Interface edits in a minibinder against a bacterial DUF4406 domain-containing protein

Target sequence: MSKPVVYIASPYTKGDVAMNTHFQCKTFDTLLTDGKVWPIAPLWSHFQHTVFPRPYADWIAYDQALLPLYDACLRLTAHLPQVGYTQTESSGADGEVETFKRLGKPVFYSVEELYRWVDSRNAG

Starting binder: SLDERERRHEIVIKLAAEDGAVDLLAVATLLTLADVSGRYGQGDPEATINSPESQELMRRSLRIARRYSP

Predicted structure:
Amino acid sequence: MSKPVVYIASPYTKGDVAMNTHFQCKTFDTLLTDGKVWPIAPLWSHFQHTVFPRPYADWIAYDQALLPLYDACLRLTAHLPQVGYTQTESSGADGEVETFKRLGKPVFYSVEELYRWVDSRNAG
Amino acid sequence: SLDERERRHEIVIKLAAEDGAVDLLAVATLLTLADVSGRYGQGDPEATINSPESQELMRRSLRIARRYSP
Repeated sequence: MSKPVVYIASPYTKGDVAMNTHFQCKTFDTLLTDGKVWPIAPLWSHFQHTVFPRPYADWIAYDQALLPLYDACLRLTAHLPQVGYTQTESSGADGEVETFKRLGKPVFYSVEELYRWVDSRNAG
Repeated sequence: SLDERERRHEIVIKLAAEDGAVDLLAVATLLTLADVSGRYGQGDPEATINSPESQELMRRSLRIARRYSP
């Protein structure tokens, strides 16, 4: 089977934006390096917003409209243990999870769970 | 506050270096852009990169990134 396209749902505005952003970049790099999935993290919106800004609700609606294109969701706590940072709550990420569930698509809460699913797909 | 956001940026810049980020100036720039987007999403419709506050955060973040760069 082809590599699944996996959306990373993790906090952004809730908690600390800088910590959340680094966590997402690190997660994206790890997933891409491991080569088992194609990760999606909508990082372009930060550049786009700074050049041609629009209401935040437009970014939320845009991100939601694209979710049907992806194969699975990886819902993560933003966790940087080296500095004692943990942020689990995110209404945006939880809303994205509900969209995946409504679409009948899998949601995973750890990279290990995701990779078990990928491995089982490839073996079958 | 600006001081608290600068402190958070310093923490992240140091972590990015430990995590193997190649260009800490790029990290500092990204964090400042993320801050603008986040403040806008938290209800500040005037959060822009051109604001004096955002420009000062950028300057501070770049100074920190230079300090930790090889």

All structures and effects on binding are computed from a model of the interface, not measured.

The first design applies R8K/G38A/G41E to the starting binder. Arg8 rests on target Asp16, Gly38 grazes target Tyr12, Thr13 and Val17, and Gly41 grazes target Tyr56. The edits are predicted to stabilize binding strongly, and this design becomes the incumbent. Lys8 stays on Asp16, Ala38 packs against Val17, and Glu41 meets Thr13 and hydrogen-bonds to Tyr56. Replacing two helical glycines plausibly adds packing and steadies the second helix.

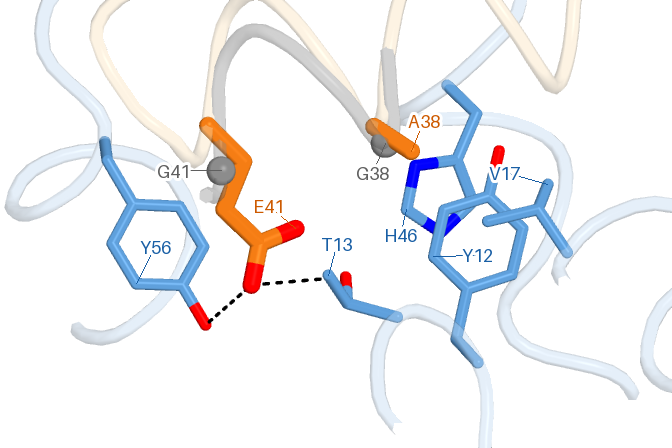
G41E and G38A near target Tyr12, Thr13, Val17 and Tyr56, with old side chains gray, new ones orange and target residues blue. In every panel, a dashed line is a polar contact in that particular model; the text goes by what most predictions agree on, which may be fewer bonds.

Next comes A34M/S37A/I49P. Ala34 contacts target Tyr12 and Thr21, Ser37 hydrogen-bonds to target His46, and Ile49 brushes target Thr50. The modelled result is likely a better binder, and it replaces the incumbent. Met34 keeps a backbone hydrogen bond to Tyr12 and extends to target His46 and Phe47. Ala37 still packs on His46, Pro49 meets Thr50, and binder Ala38 gains packing and a backbone hydrogen bond with Tyr12. Flexible methionine may fill space among the aromatic rings, although no edit is tested alone.

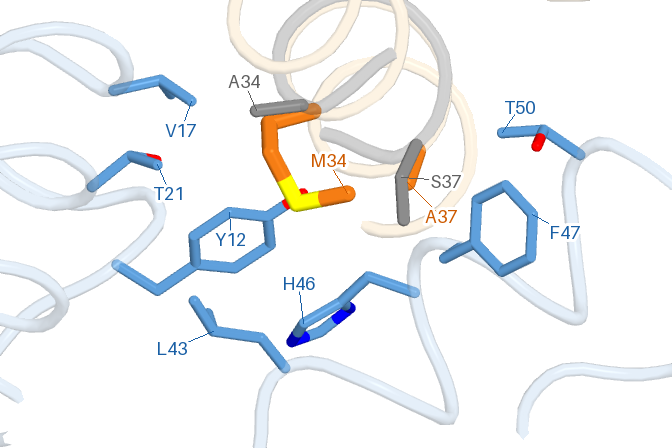
A34M and S37A with target Tyr12, Thr21, His46 and Phe47.

In L33F/A38S/Q42N, the outgoing Leu33 lies against target Phe47 and Thr50, Ala38 against target Tyr12 and Val17, and Gln42 against target Thr13. These edits make for a worse predicted binder, so the incumbent stays. Phe33 and Ser38 keep the same partners, but the shorter Asn42 hardly reaches Thr13, and binder Met34 loses Phe47. Small packing losses may add up here.

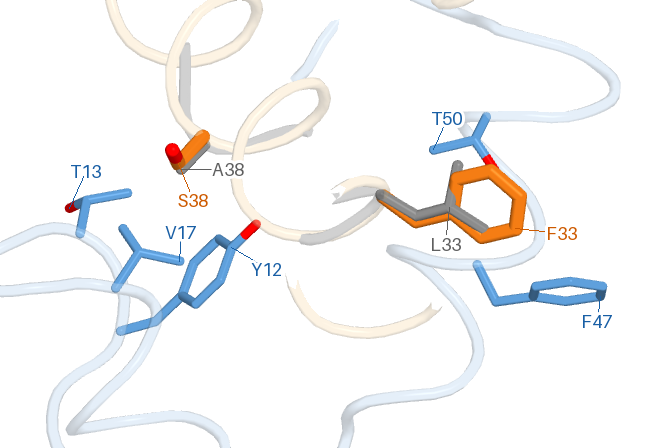
A38S and L33F with target Tyr12, Val17, Phe47 and Thr50.

A16G/M34L/E41F replaces Ala16, which skims target His22, Met34, which spans target Tyr12, Thr21, His46 and Phe47, and Glu41, which bonds to target Tyr56. The computed verdict is strongly destabilizing for binding, and the edits are dropped. No reliable pose emerges, so contacts cannot explain the loss. Glycine may loosen the first helix, and branched leucine may fit poorly where methionine lies.

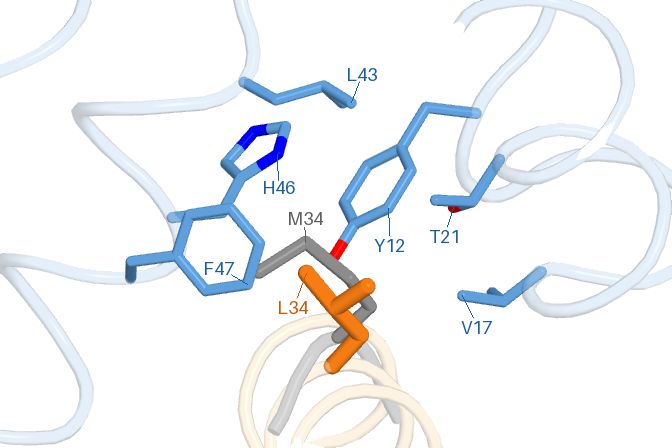
M34L with target Tyr12, Thr21, His46 and Phe47.

I11Q/D19L/M34L combines the same Met34 edit with changes in the first helix, where Ile11 packs on target Met19 and Val83, and Asp19 hydrogen-bonds to target His22 beside Lys26. This is predicted to be a far poorer binder than the incumbent, and its placement is uncertain. Leu34 is common to both unplaced designs, but putting a polar group on a hydrophobic patch and removing a hydrogen-bonding carboxylate could also be costly.

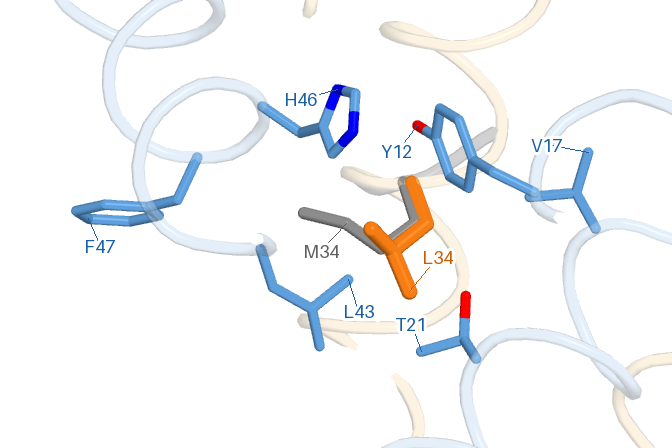
M34L overlaid on the incumbent's pose, with target Tyr12, Thr21, His46 and Phe47.

K8R/L30M/A38K alters Lys8 at target Asp16, Leu30 at target Thr21, and Ala38 at target Tyr12 and Val17. Against the target, it makes for a much worse binder in the prediction. Arg8 keeps Asp16, Met30 adds target Cys25, and binder Glu41 gains a hydrogen bond to target Thr13. Lys38, however, touches Thr13 and Val17 while losing both its packing and its backbone bond with Tyr12. A long side chain here may prevent the helix from approaching closely.

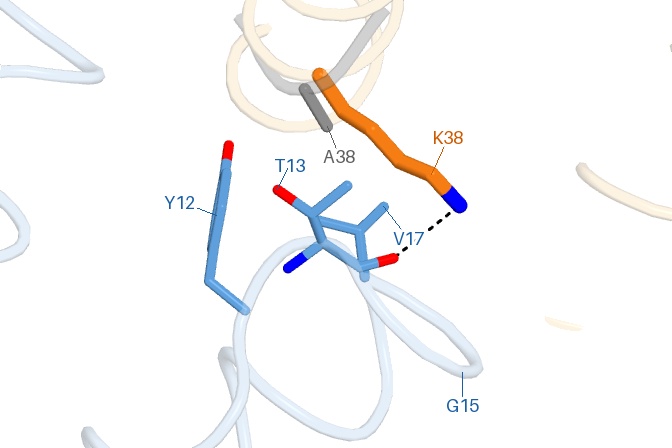
A38K with target Tyr12, Thr13 and Val17.

M34A/A38G/P49I restores three starting residues, replacing Met34 among the target's aromatic rings, Ala38 at target Tyr12 and Val17, and Pro49 at target Thr50. The expected effect on binding is strongly destabilizing. Ala34 falls short of target His46 and Phe47, Gly38 makes only glancing contact, Ile49 has no stable partner, and binder Leu31 leaves target Thr21. A new salt bridge from binder Lys8 to target Asp16 apparently cannot offset the lost packing.

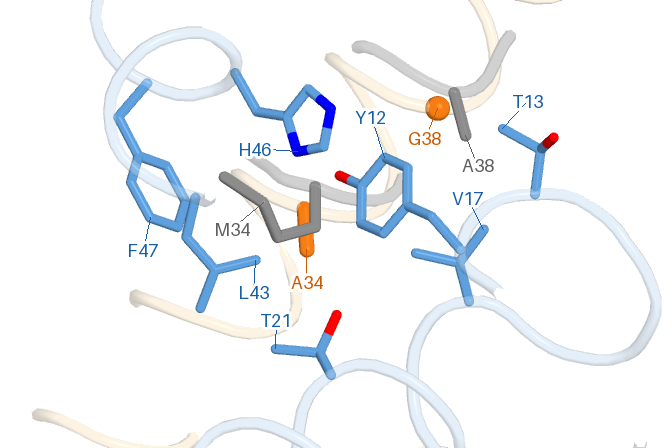
M34A and A38G with target Tyr12, Val17, Thr21, His46 and Phe47.

L33A/E41S/P49A trims Leu33 at target Phe47 and Thr50, Glu41 at target Thr13 and Tyr56, and Pro49 at Thr50. The modelled binder is likely on par with the incumbent, which is retained. Ala33 keeps only Phe47, Ser41 touches Tyr56 without a hydrogen bond, and Ala49 still meets Thr50. None of the three original side chains seems essential, which suggests that the first design's gain need not depend on the Glu41 hydrogen bond.

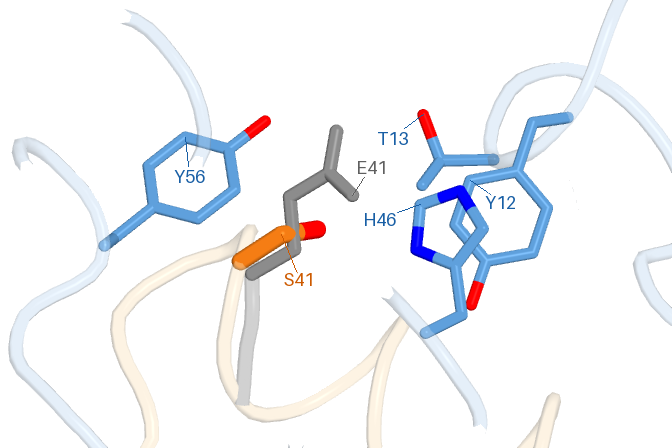
E41S with target Tyr12, Thr13, His46 and Tyr56.

K8R/L30W/E41Y enlarges Lys8 at target Asp16, Leu30 at target Thr21, and Glu41 at target Thr13 and Tyr56. It makes for an essentially unchanged predicted binder and is not adopted. Arg8 forms a salt bridge with Asp16, and Trp30 adds target Cys25 and Leu43. Tyr41 packs among target Tyr12, His46, His49, Tyr56 and Trp59, hydrogen-bonding to His46, while binder Met34 loses target Phe47. Positions 30 and 41 appear to have room for large rings, but the added contacts bring no net gain.

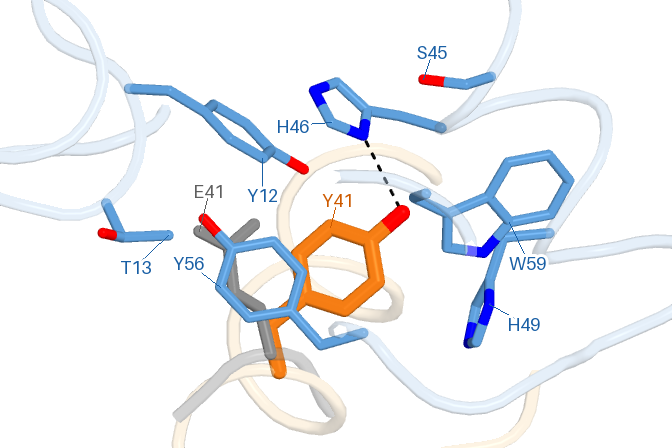
E41Y with target Tyr12, His46, His49, Tyr56 and Trp59.

M34A/E41D/T48D shortens Met34, with its reach to target His46 and Phe47, and Glu41, bonded to target Tyr56, and replaces Thr48, a loop residue with no lasting target contact. The prediction is strong destabilization of binding. Ala34 retains only its backbone bond to target Tyr12, Asp41 merely packs on Tyr56, and Asp48 stays unengaged. Because Ser41 gives up the same contacts in a neutral design, losing methionine is the likelier cause, though the new aspartates may contribute.

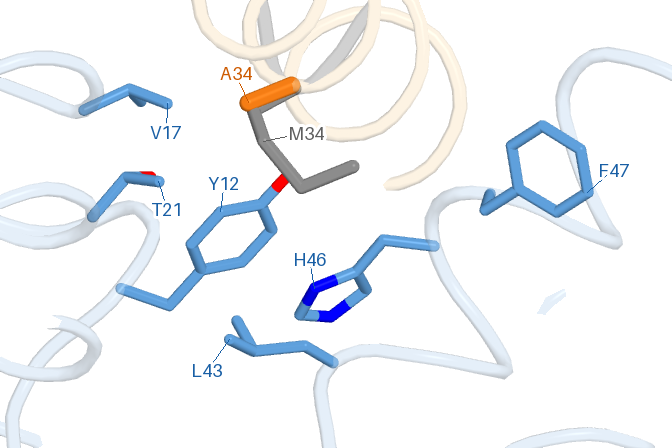
M34A with target Tyr12, Thr21, His46 and Phe47.

K8R/A38I/Y40F acts on Lys8 at target Asp16, Ala38 at target Tyr12 and Val17, and Tyr40 at target His49. The outcome is computed to be a much poorer binder than the incumbent. Arg8 bridges to Asp16 and Phe40 keeps His49, but Ile38 trades Tyr12 for target Thr13. Binder Met34 loses target Phe47 and its own backbone bond to Tyr12, and binder Glu41 leaves Thr13. Since Arg8 also occurs in a neutral design, the likely problem is bulk at position 38 displacing the helix.

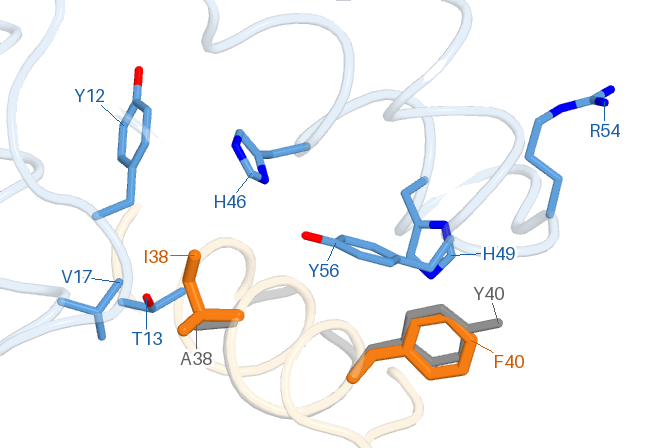
A38I and Y40F with target Tyr12, Thr13, Val17 and His49.

V12I/L31T/A38F edits Val12, which sits on target Ala18, Met19 and His22, Leu31, on target Ala18 and Thr21, and Ala38, on target Tyr12 and Val17. Together the edits make for a far worse modelled binder, with no dependable pose to inspect. Crowding by Phe38 would agree with the lysine and isoleucine results, although Thr31 also reduces nonpolar surface.

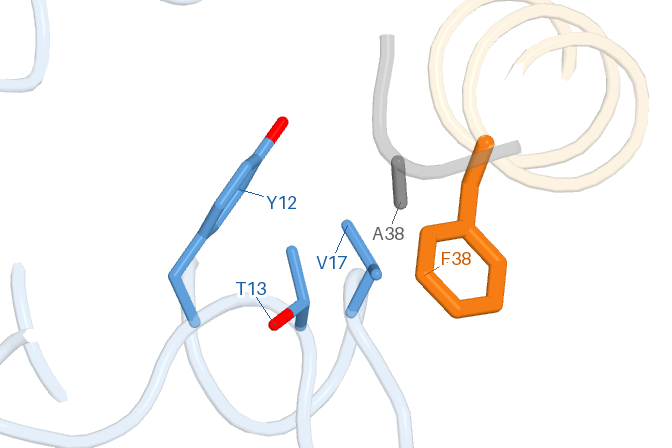
A38F with target Tyr12, Thr13 and Val17.

V12E/L33V/E41T replaces Val12 at target Ala18, Met19 and His22, Leu33 at target Phe47 and Thr50, and Glu41 at target Thr13 and Tyr56. The predicted verdict is severely destabilizing for binding, and the binder's position is unresolved. Glu12 would bring charge into a largely nonpolar contact, while the beta-branched Val33 and Thr41 may weaken the second helix.

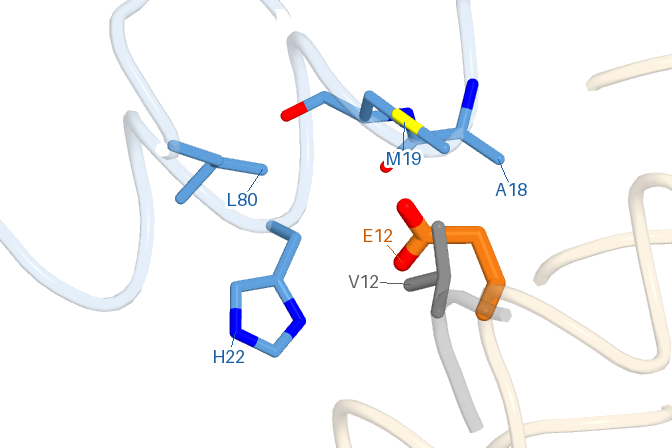
V12E with target Ala18, Met19, His22 and Leu80.

In L33H/A37M/Q42S, the original Leu33 touches target Phe47 and Thr50, Ala37 target His46, and Gln42 target Thr13. By prediction, this is likely a poorer binder than the incumbent. His33 adds a hydrogen bond to Thr50, Met37 extends to target His49, Tyr56 and Trp59, and binder Tyr40 bonds to the Tyr56 backbone. Ser42 loses Thr13, and binder Met34 loses Phe47. The contacts do not clearly explain the decline, though both designs that shorten Gln42 fall behind.

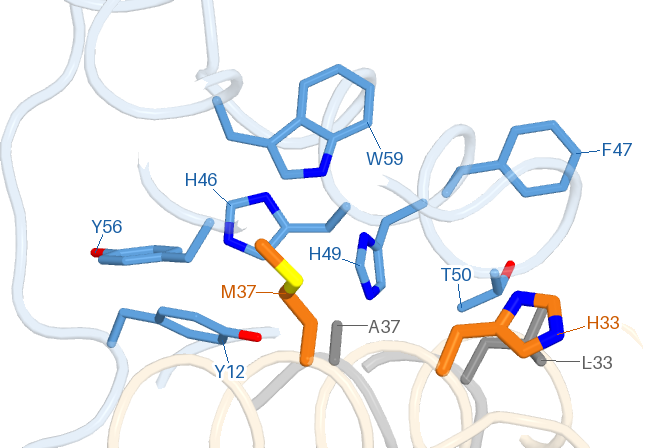
A37M and L33H with target His46, Phe47, His49, Thr50, Tyr56 and Trp59.

L30N/D35E/A38L changes Leu30 on target Thr21, Asp35 at the fringe of target Val17, and Ala38 on target Tyr12 and Val17. Against the target, it makes for a much worse expected binder, and no trustworthy pose results. Leu38 fits the pattern of large residues faring badly there, but polar Asn30 may share responsibility.

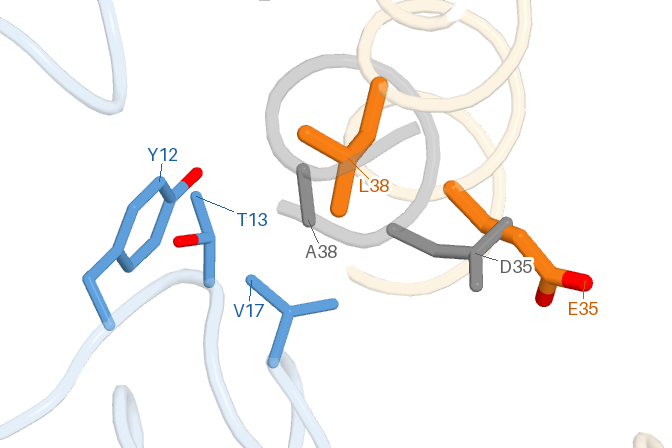
A38L and D35E with target Tyr12, Thr13 and Val17.

A37G/E41K/P49G replaces Ala37 at target His46, Glu41 at target Thr13 and Tyr56, and Pro49 at target Thr50. The edits are computed to be roughly neutral for binding, and the incumbent stands. Gly37 only grazes target Tyr12, Lys41 packs on Tyr12 and Tyr56, and Gly49 has no steady partner. Binder Leu33 and Met34 both lose target Phe47. Neither that contact nor a negative charge at position 41 therefore appears indispensable.

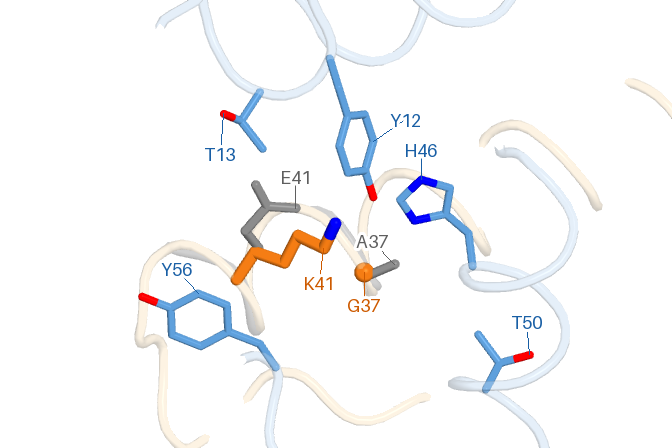
E41K and A37G with target Tyr12, Thr13, His46 and Tyr56.

The best design overall is the second, which carries R8K/A34M/S37A/G38A/G41E/I49P. Its interface is confidently modelled, and it is predicted to bind far better than the starting binder.

Final binder: SLDERERKHEIVIKLAAEDGAVDLLAVATLLTLMDVAARYEQGDPEATPNSPESQELMRRSLRIARRYSP

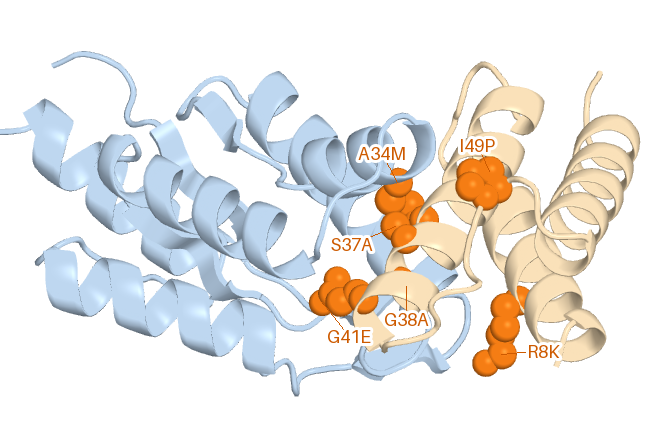
The final complex, with the target pale blue, the binder pale orange and side chains that differ from the start as orange spheres.

The predictions favor a second helix seated closely against target Tyr12, with backbone hydrogen bonds from binder positions 34 and 38. They favor methionine at 34, lying among target Tyr12, Thr21 and His46, over alanine or leucine. At 38 they favor alanine against target Tyr12 and Val17, with lysine, isoleucine, leucine and phenylalanine to be avoided and glycine and serine also less promising. These preferences are inferred from combined edits.

More tentatively, the predictions favor keeping nonpolar binder residues 11, 12, 30 and 31 over target Ala18, Met19, Thr21 and Val83, along with binder Asp19 at target His22 and Gln42 at target Thr13. Binder Leu15 packs on target His22 and Leu80 but is untested. There is more latitude at binder position 8 (lysine or arginine), 33 (leucine or alanine), 37 (alanine or glycine), 41 (glutamate, serine, tyrosine or lysine) and 49 (proline, alanine or glycine). Extra contacts elsewhere do not appear to compensate for a poor fit at 34 or 38.